# Mutating a minibinder against a putative restriction endonuclease domain

The starting design was an 84-residue minibinder that laid one β-strand alongside a strand of its target, a putative restriction endonuclease domain-containing protein from Hyphomicrobiales.

Starting design: MISKFKAKNKEEYEKAVDKIEEYLEENPEADEYSKNNADLEIHYHEADDGIEYEIILEAVGDVDEEELKKLFEKFVEIVEKMQQ

Target sequence: MGIAEPGRMSADAFLDWLARQSERHELVDGFPVRLMAGAKQSHNVVTTNLVVVLAPSAKASGCRTTSSDTAVRTGSHSIRFPDVVVDCGPPDPSAREAANPTVVVEVASPGTSVVDLTDKLDEYRRHAAIRVIVLVEPDIVSVKVYRRIDAERWAVERYDTLDATIPVPEIDTAIAVADVYDTLEPAPAPRLRLVGGSQPGG

Here is the predicted structure of the unmutated complex.
Amino acid sequence: MGIAEPGRMSADAFLDWLARQSERHELVDGFPVRLMAGAKQSHNVVTTNLVVVLAPSAKASGCRTTSSDTAVRTGSHSIRFPDVVVDCGPPDPSAREAANPTVVVEVASPGTSVVDLTDKLDEYRRHAAIRVIVLVEPDIVSVKVYRRIDAERWAVERYDTLDATIPVPEIDTAIAVADVYDTLEPAPAPRLRLVGGSQPGG
Amino acid sequence: MISKFKAKNKEEYEKAVDKIEEYLEENPEADEYSKNNADLEIHYHEADDGIEYEIILEAVGDVDEEELKKLFEKFVEIVEKMQQ
């Protein structure tokens, strides 16, 4: 099945193929890409903190909050696994993908290239159900929020201090930035953010 | 808003970044605006013949587009003066 199949793998075929794999993968433009192992503990703590913060109000809004293993179908040939998903669709315990991923969270990791993050963001913004995209740096106080205004437009919000609060009216809650970093000692946000990457891989 | 540049080497790139930081340090109103009303990033990558980079400035919240444009143009001006 894998790389021996002709052409680009569809999202449906990928989910069937993935069920037989022992390692985690995403589907990027029709090609299975193995996910890196060995996330830093700051990444894992931030991810857990966000589940703890989001889950009660998401549940009160009729949504479910999950981490790591919820597939989000971002196209006919693309599937991502965000670090946290708030799914406000009808519950289906047998489903392998989110029904309506209203909020998605990506927690930065050292292995993520600038190109991969840009591709993910573009895919999430084209997804009809996603209304909020949260990008979190685990080692500095930096949270960026992309919020859907309408079908084509998104607003950008930045939260760079521990005393800030991130409104999430889409699920009737707010995120205290201090809670995102609970038990951690992140560095302050730098004045000028430099985002590097190696080309030609990009 | 995006503007693209090329530095001959890492030293030239770092000088451009330093000049933008110096401008913000010396101009507290611009510094505060760039923190509260904008998202300023510099994206860069190594190329065969130097470092390609871009200055990206996006609005955060509801902003005066003319004021945002003036700030962006200042950053571009800083880098362009270094490349003369």

All structures and binding effects described here came from computation, not from experiment.

In the binder's second strand, Ile42 and Tyr44 formed backbone hydrogen bonds with target Arg193, Val195 and Gly197, while Asp39 and Glu41 made salt bridges among target Lys144, Arg158 and Arg193. The binder's first helix covered target Leu192 and Leu194, and binder Leu24, Glu25 and Asp31 surrounded target Arg191. This design served as the current lead until a step improved on it.

## Step 1: Y44W

The mutation Y44W left predicted binding about the same and was not kept. Binder Tyr44 had rested against target Leu194, Val195 and Gly196. Tryptophan lay over Gly196 and Gly197 instead and lost the backbone bond to Gly197, while binder Glu46 gained a hydrogen bond to target Ser198. These changes may have cancelled out.

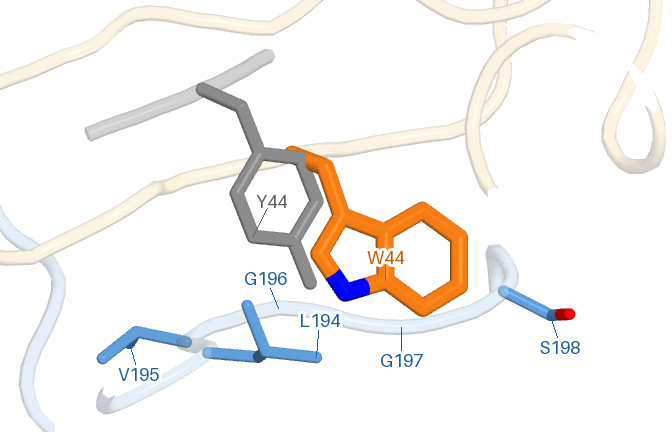
Y44W beside target Leu194 through Ser198, with the old side chain gray, the new one orange and target residues blue. Only one of the repeated predictions is pictured each time, with dashes for its possible hydrogen bonds; the text follows the consensus of the predictions, so the two can differ.

## Step 2: I20F/E21F/L24D/S34E

With I20F/E21F/L24D/S34E, the design was predicted to bind much more weakly and was discarded. Binder Ile20 and Glu21 had covered target Leu192, Leu24 had leaned on target Arg191, and Ser34 had grazed target Arg158. The variant could not be placed reliably, so its contacts were unknown. Two phenylalanines may have crowded the helix face, or aspartate may have removed useful nonpolar surface.

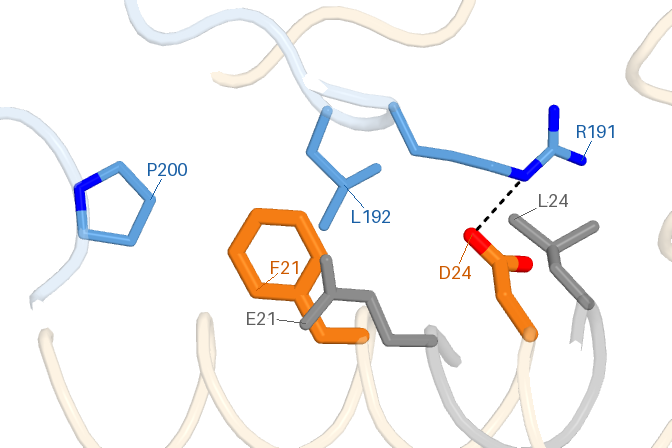
E21F and L24D with target Arg191, Leu192 and Pro200.

## Step 3: L24K/D31L/A38K/E58Q

L24K/D31L/A38K/E58Q gave a far poorer predicted binder, leaving the current lead unchanged. No dependable bound arrangement emerged. Binder Leu24 and Asp31 had both engaged target Arg191, Ala38 had hydrogen-bonded through its backbone to target Arg158, and Glu58 had brushed target Val156. Adding two lysines while removing two acids probably suited this basic surface badly.

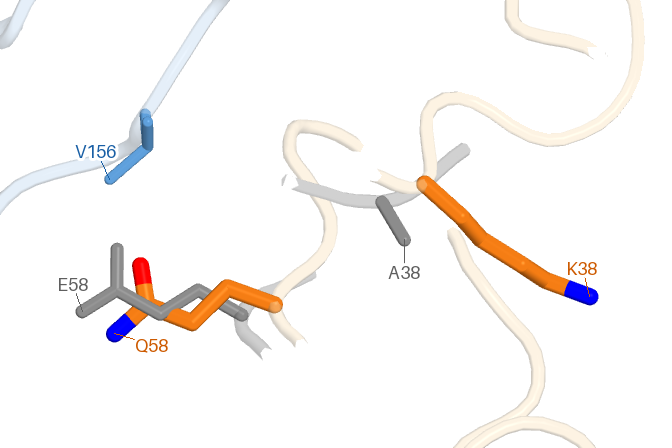
E58Q and A38K laid onto the earlier design's pose, with target Val156.

## Step 4: E41D/E46H/V60Q

The modelled interface deteriorated sharply with E41D/E46H/V60Q, which was dropped. Binder Glu41 had bridged target Lys144 and Arg193, Val60 had touched target Glu157, and Glu46 had been peripheral. The shorter aspartate might not have reached both basic partners, but the variant's position was too uncertain to tell.

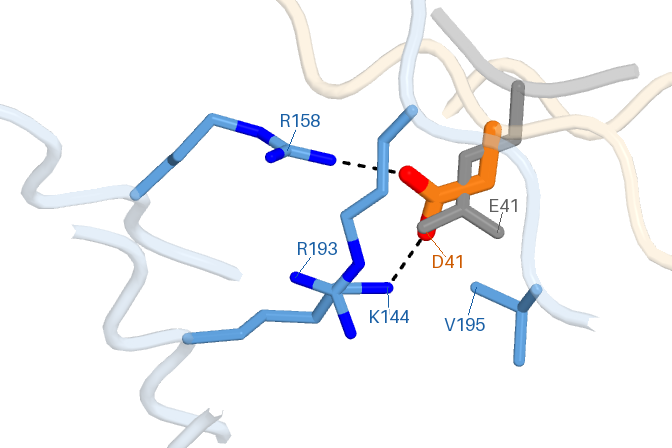
E41D with target Lys144, Arg158, Arg193 and Val195.

## Step 5: E25D/Y44W/K70E/F72H

The E25D/Y44W/K70E/F72H variant was predicted to bind more tightly and became the current lead. Binder Asp25 preserved the salt bridge to target Arg191. Trp44 lay over target Gly196 and Gly197, this time keeping its backbone bonds to both Val195 and Gly197. Binder positions 70 and 72 made no lasting contact before or after.

Elsewhere, binder Lys35 no longer sat near the like charge of target Arg191, although binder Asp39 lost its salt bridge to target Arg158. Since Y44W alone had been neutral, the gain presumably involved the other mutations.

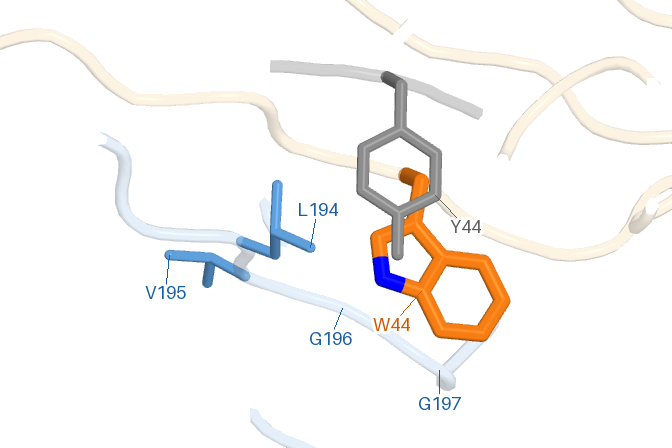
Y44W with target Leu194, Val195, Gly196 and Gly197.

## Step 6: E54Y/I56V

E54Y/I56V improved the modelled interface, and both mutations were carried forward. Binder Glu54 had lacked a stable partner, whereas Tyr54 reached Val114 on a target helix. Binder position 56 stayed out of contact, and Glu41 gained packing against target Val195. An aromatic ring suits a nonpolar valine better than a carboxylate does, making Tyr54 a plausible contributor, though it was not tested alone.

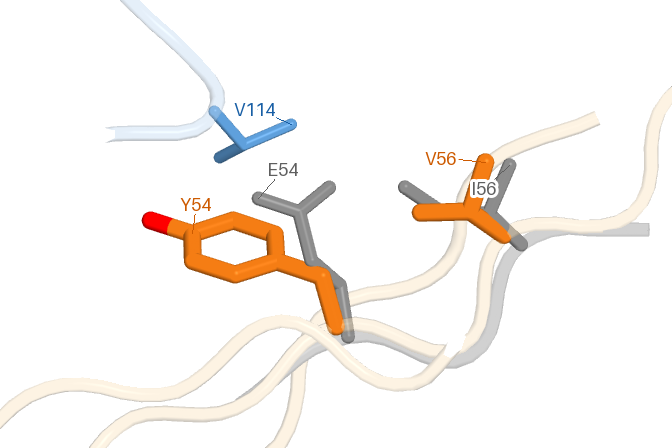
E54Y and I56V with target Val114.

## Step 7: W44Y/E46D/K81E

Predicted binding was essentially unchanged by W44Y/E46D/K81E, so the current lead stood. Binder Tyr44 regained contact with target Leu194 and Val195 and kept the backbone bonds that tryptophan had made. Asp46 only skimmed target Ser198 and Pro200, and binder position 81 remained off the interface. Either aromatic residue seemed able to support the strand pairing here.

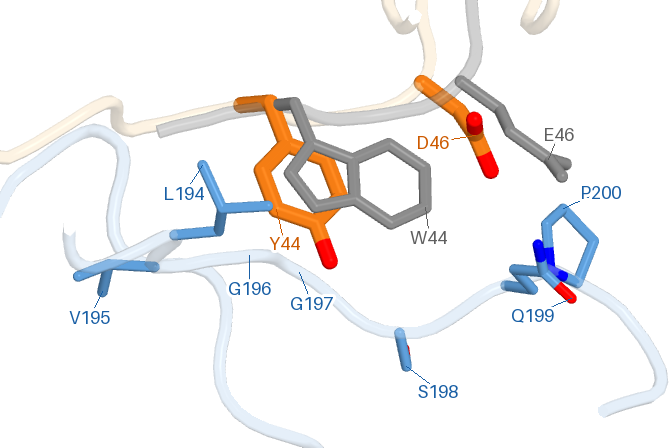
W44Y and E46D along target Leu194 through Pro200.

## Step 8: S34N

S34N produced a comparable predicted binder and was not adopted. Binder Ser34 had made glancing contact with target Arg158, and asparagine added an equally faint one with target Arg191, apparently too little to matter.

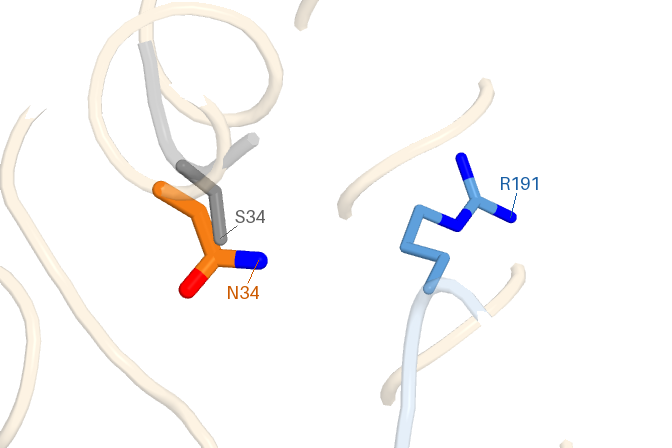
S34N with target Arg191.

## Step 9: H43M/Y54T/E58I

After H43M/Y54T/E58I, the design was predicted to bind far more weakly and was set aside. Binder Met43 still touched target Val114 and Val195, and Thr54 still met Val114. Binder Glu58, however, had by now acquired a salt bridge to target Lys144, a hydrogen bond to Tyr146, and packing against Tyr146 and Val156. Isoleucine, whose side chain can make neither polar interaction, managed only marginal contacts.

Some new contacts appeared elsewhere, but binder Glu21 lost its salt bridge to target Arg191 and Leu24 its packing there. Removing Glu58 was a likely cost, though not separable from the other mutations.

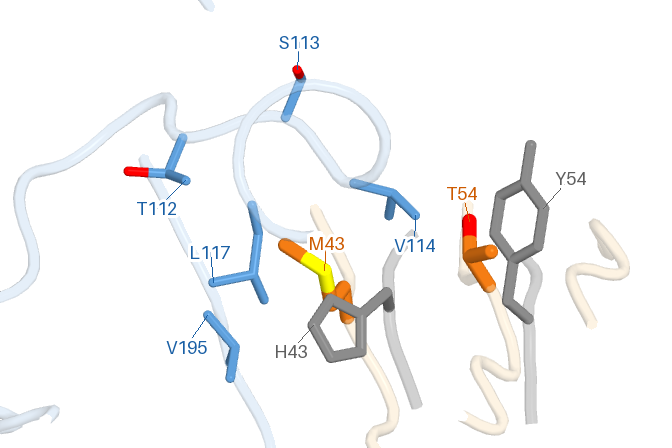
H43M and Y54T with target Ser113, Val114, Leu117 and Val195.

## Step 10: V17A

V17A yielded a better predicted binder, which became the current lead. Binder Val17 had sat against target Leu194. Alanine met target Leu192 instead, and binder Tyr13 now reached Leu194. The smaller side chain may have let the helix settle differently, outweighing the loss of binder Asp39's salt bridge to target Arg193 and Glu58's contact with target Val156.

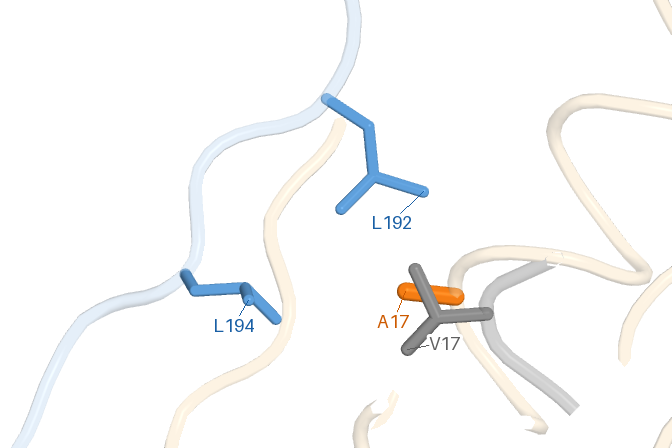
V17A with target Leu192 and Leu194.

## Step 11: S34N

When S34N was applied to this lead, the modelled interface deteriorated, and serine was retained. Binder Ser34 had had no persistent contact, whereas asparagine again brushed target Arg158 and Arg191. Binder Glu58 also recovered its contact with target Val156. These contacts did not explain the decline, but the contrast with step 8 suggested that a mutation's effect can depend on its background.

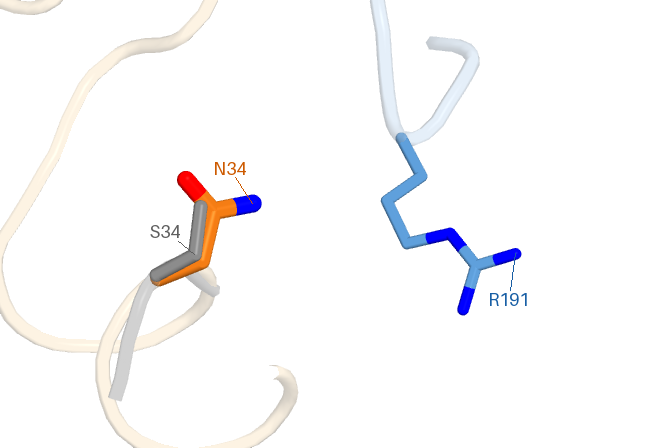
S34N with target Arg191.

## Step 12: N36E/I42L/I55L

The combination N36E/I42L/I55L was predicted to bind more tightly and took over as the current lead. Binder Leu42 kept isoleucine's backbone bonds and its contact with target Leu194, but both it and binder Ala17 lost touch with target Leu192. Binder position 36 still only grazed target Arg158, and position 55 stayed out of contact.

Meanwhile, binder Asp31 and Lys35 closed against target Arg191, and Asp39 regained its salt bridge to target Arg193. The benefit may therefore have been indirect, arising from a small adjustment in fit.

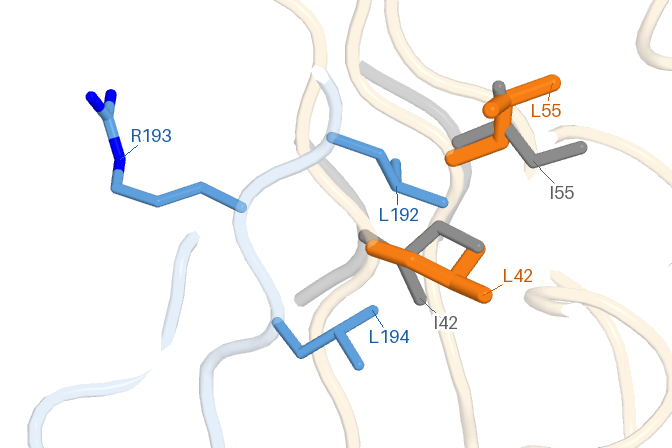
I42L and I55L with target Leu192, Arg193 and Leu194.

## Step 13: E36N/L42I/W44Y/Y54F

E36N/L42I/W44Y/Y54F made a much poorer predicted binder and was rejected. Binder Ile42 touched target Leu192 rather than Leu194, and Asn36 remained marginal. Tyr44 lost the backbone bonds to target Val195 and Gly197, while Phe54 held target Val114 but not Val115, which tyrosine had also reached. Binder Asp31 and Lys35 lost their packing against target Arg191.

The paired strands appeared to fray at one end. Tyr44 had supported that pairing earlier, so the loss probably reflected the combination.

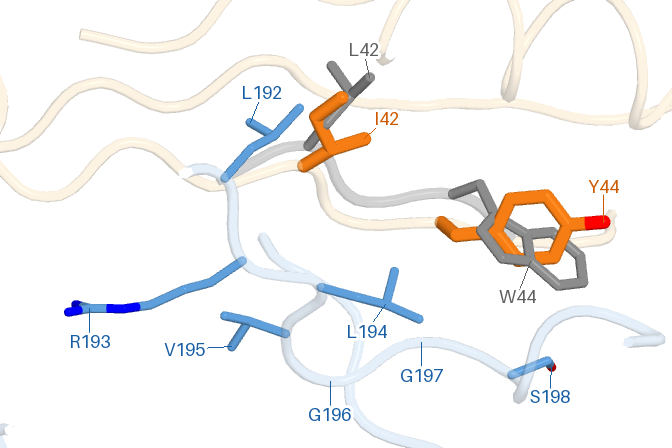
L42I and W44Y along target Leu192 through Ser198.

## Step 14: Y13K/I20V/K35R/L42M

Predicted binding weakened with Y13K/I20V/K35R/L42M, and the current lead was kept. Binder Tyr13 had covered target Leu194 and hydrogen-bonded to the backbone of target Val195, but lysine did neither. Binder Val20, Arg35 and Met42 preserved their predecessors' contacts, which pointed to the missing tyrosine without proving it responsible.

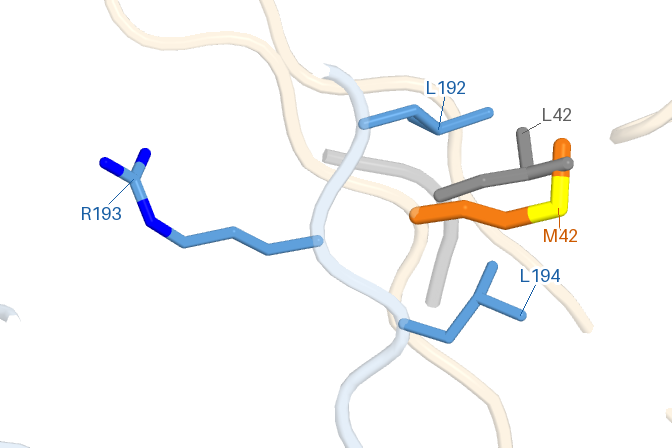
L42M with target Leu192, Arg193 and Leu194.

## Step 15: L24S/D39Y/E41D

With L24S/D39Y/E41D, the modelled interface deteriorated severely, and the mutations were not kept. The variant had no trustworthy placement. Binder Asp39 had formed salt bridges with target Lys144, Arg158 and Arg193, Glu41 with Lys144 and Arg193, and Leu24 had rested on target Arg191. Removing one acid and shortening the other plausibly disrupted this network, while serine offered less packing surface than leucine.

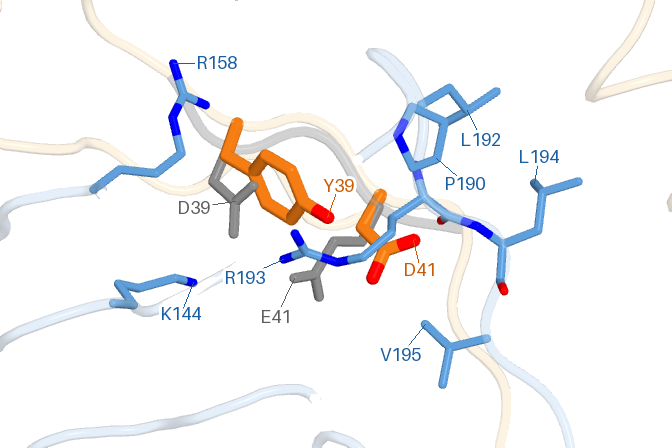
D39Y and E41D laid onto the earlier design's pose, with target residues including Lys144, Arg158 and Arg193.

## What this target wants from a binder

The best design came from step 12 and was a far better predicted binder than the start, with a confidently modelled interface. It carried V17A/E25D/N36E/I42L/Y44W/E54Y/I55L/I56V/K70E/F72H.

Final sequence: MISKFKAKNKEEYEKAADKIEEYLDENPEADEYSKENADLELHWHEADDGIEYYLVLEAVGDVDEEELKELHEKFVEIVEKMQQ

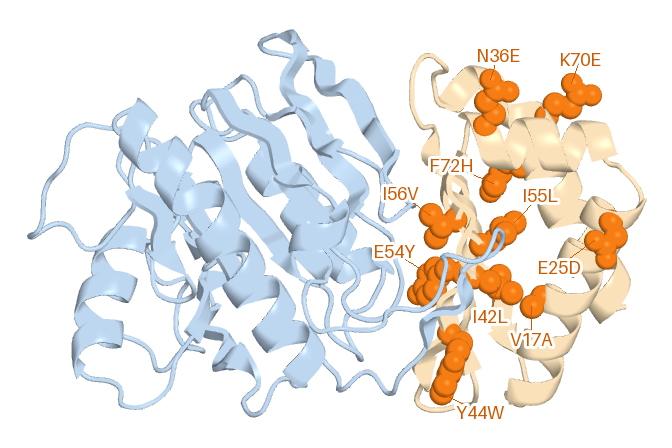
The whole final complex, with the target pale blue, the binder pale orange and side chains that differ from the start as orange spheres.

The predictions favored a strand whose backbone, at binder Leu40, Leu42 and an aromatic residue 44, paired with target Arg193, Val195 and Gly197. Beside it, they favored nonpolar cover for target Leu192 and Leu194, supplied by binder Tyr13, Ile20 and a small Ala17, the only mutation shown to help on its own. Tyrosine at binder position 54 suited target Val114 and Val115.

The target's basic residues were best matched by acids: binder Asp39, Glu41 and Glu58 faced the Lys144, Arg158 and Arg193 cluster, while binder Glu21, Asp25 and Asp31 joined the nonpolar Leu24 around Arg191. The predictions disfavored variants that removed or shortened the acids facing that cluster, made binder position 24 polar, put bulky rings at positions 20 and 21, or replaced Tyr13 with lysine, although each of these warnings came from mutations made in combination.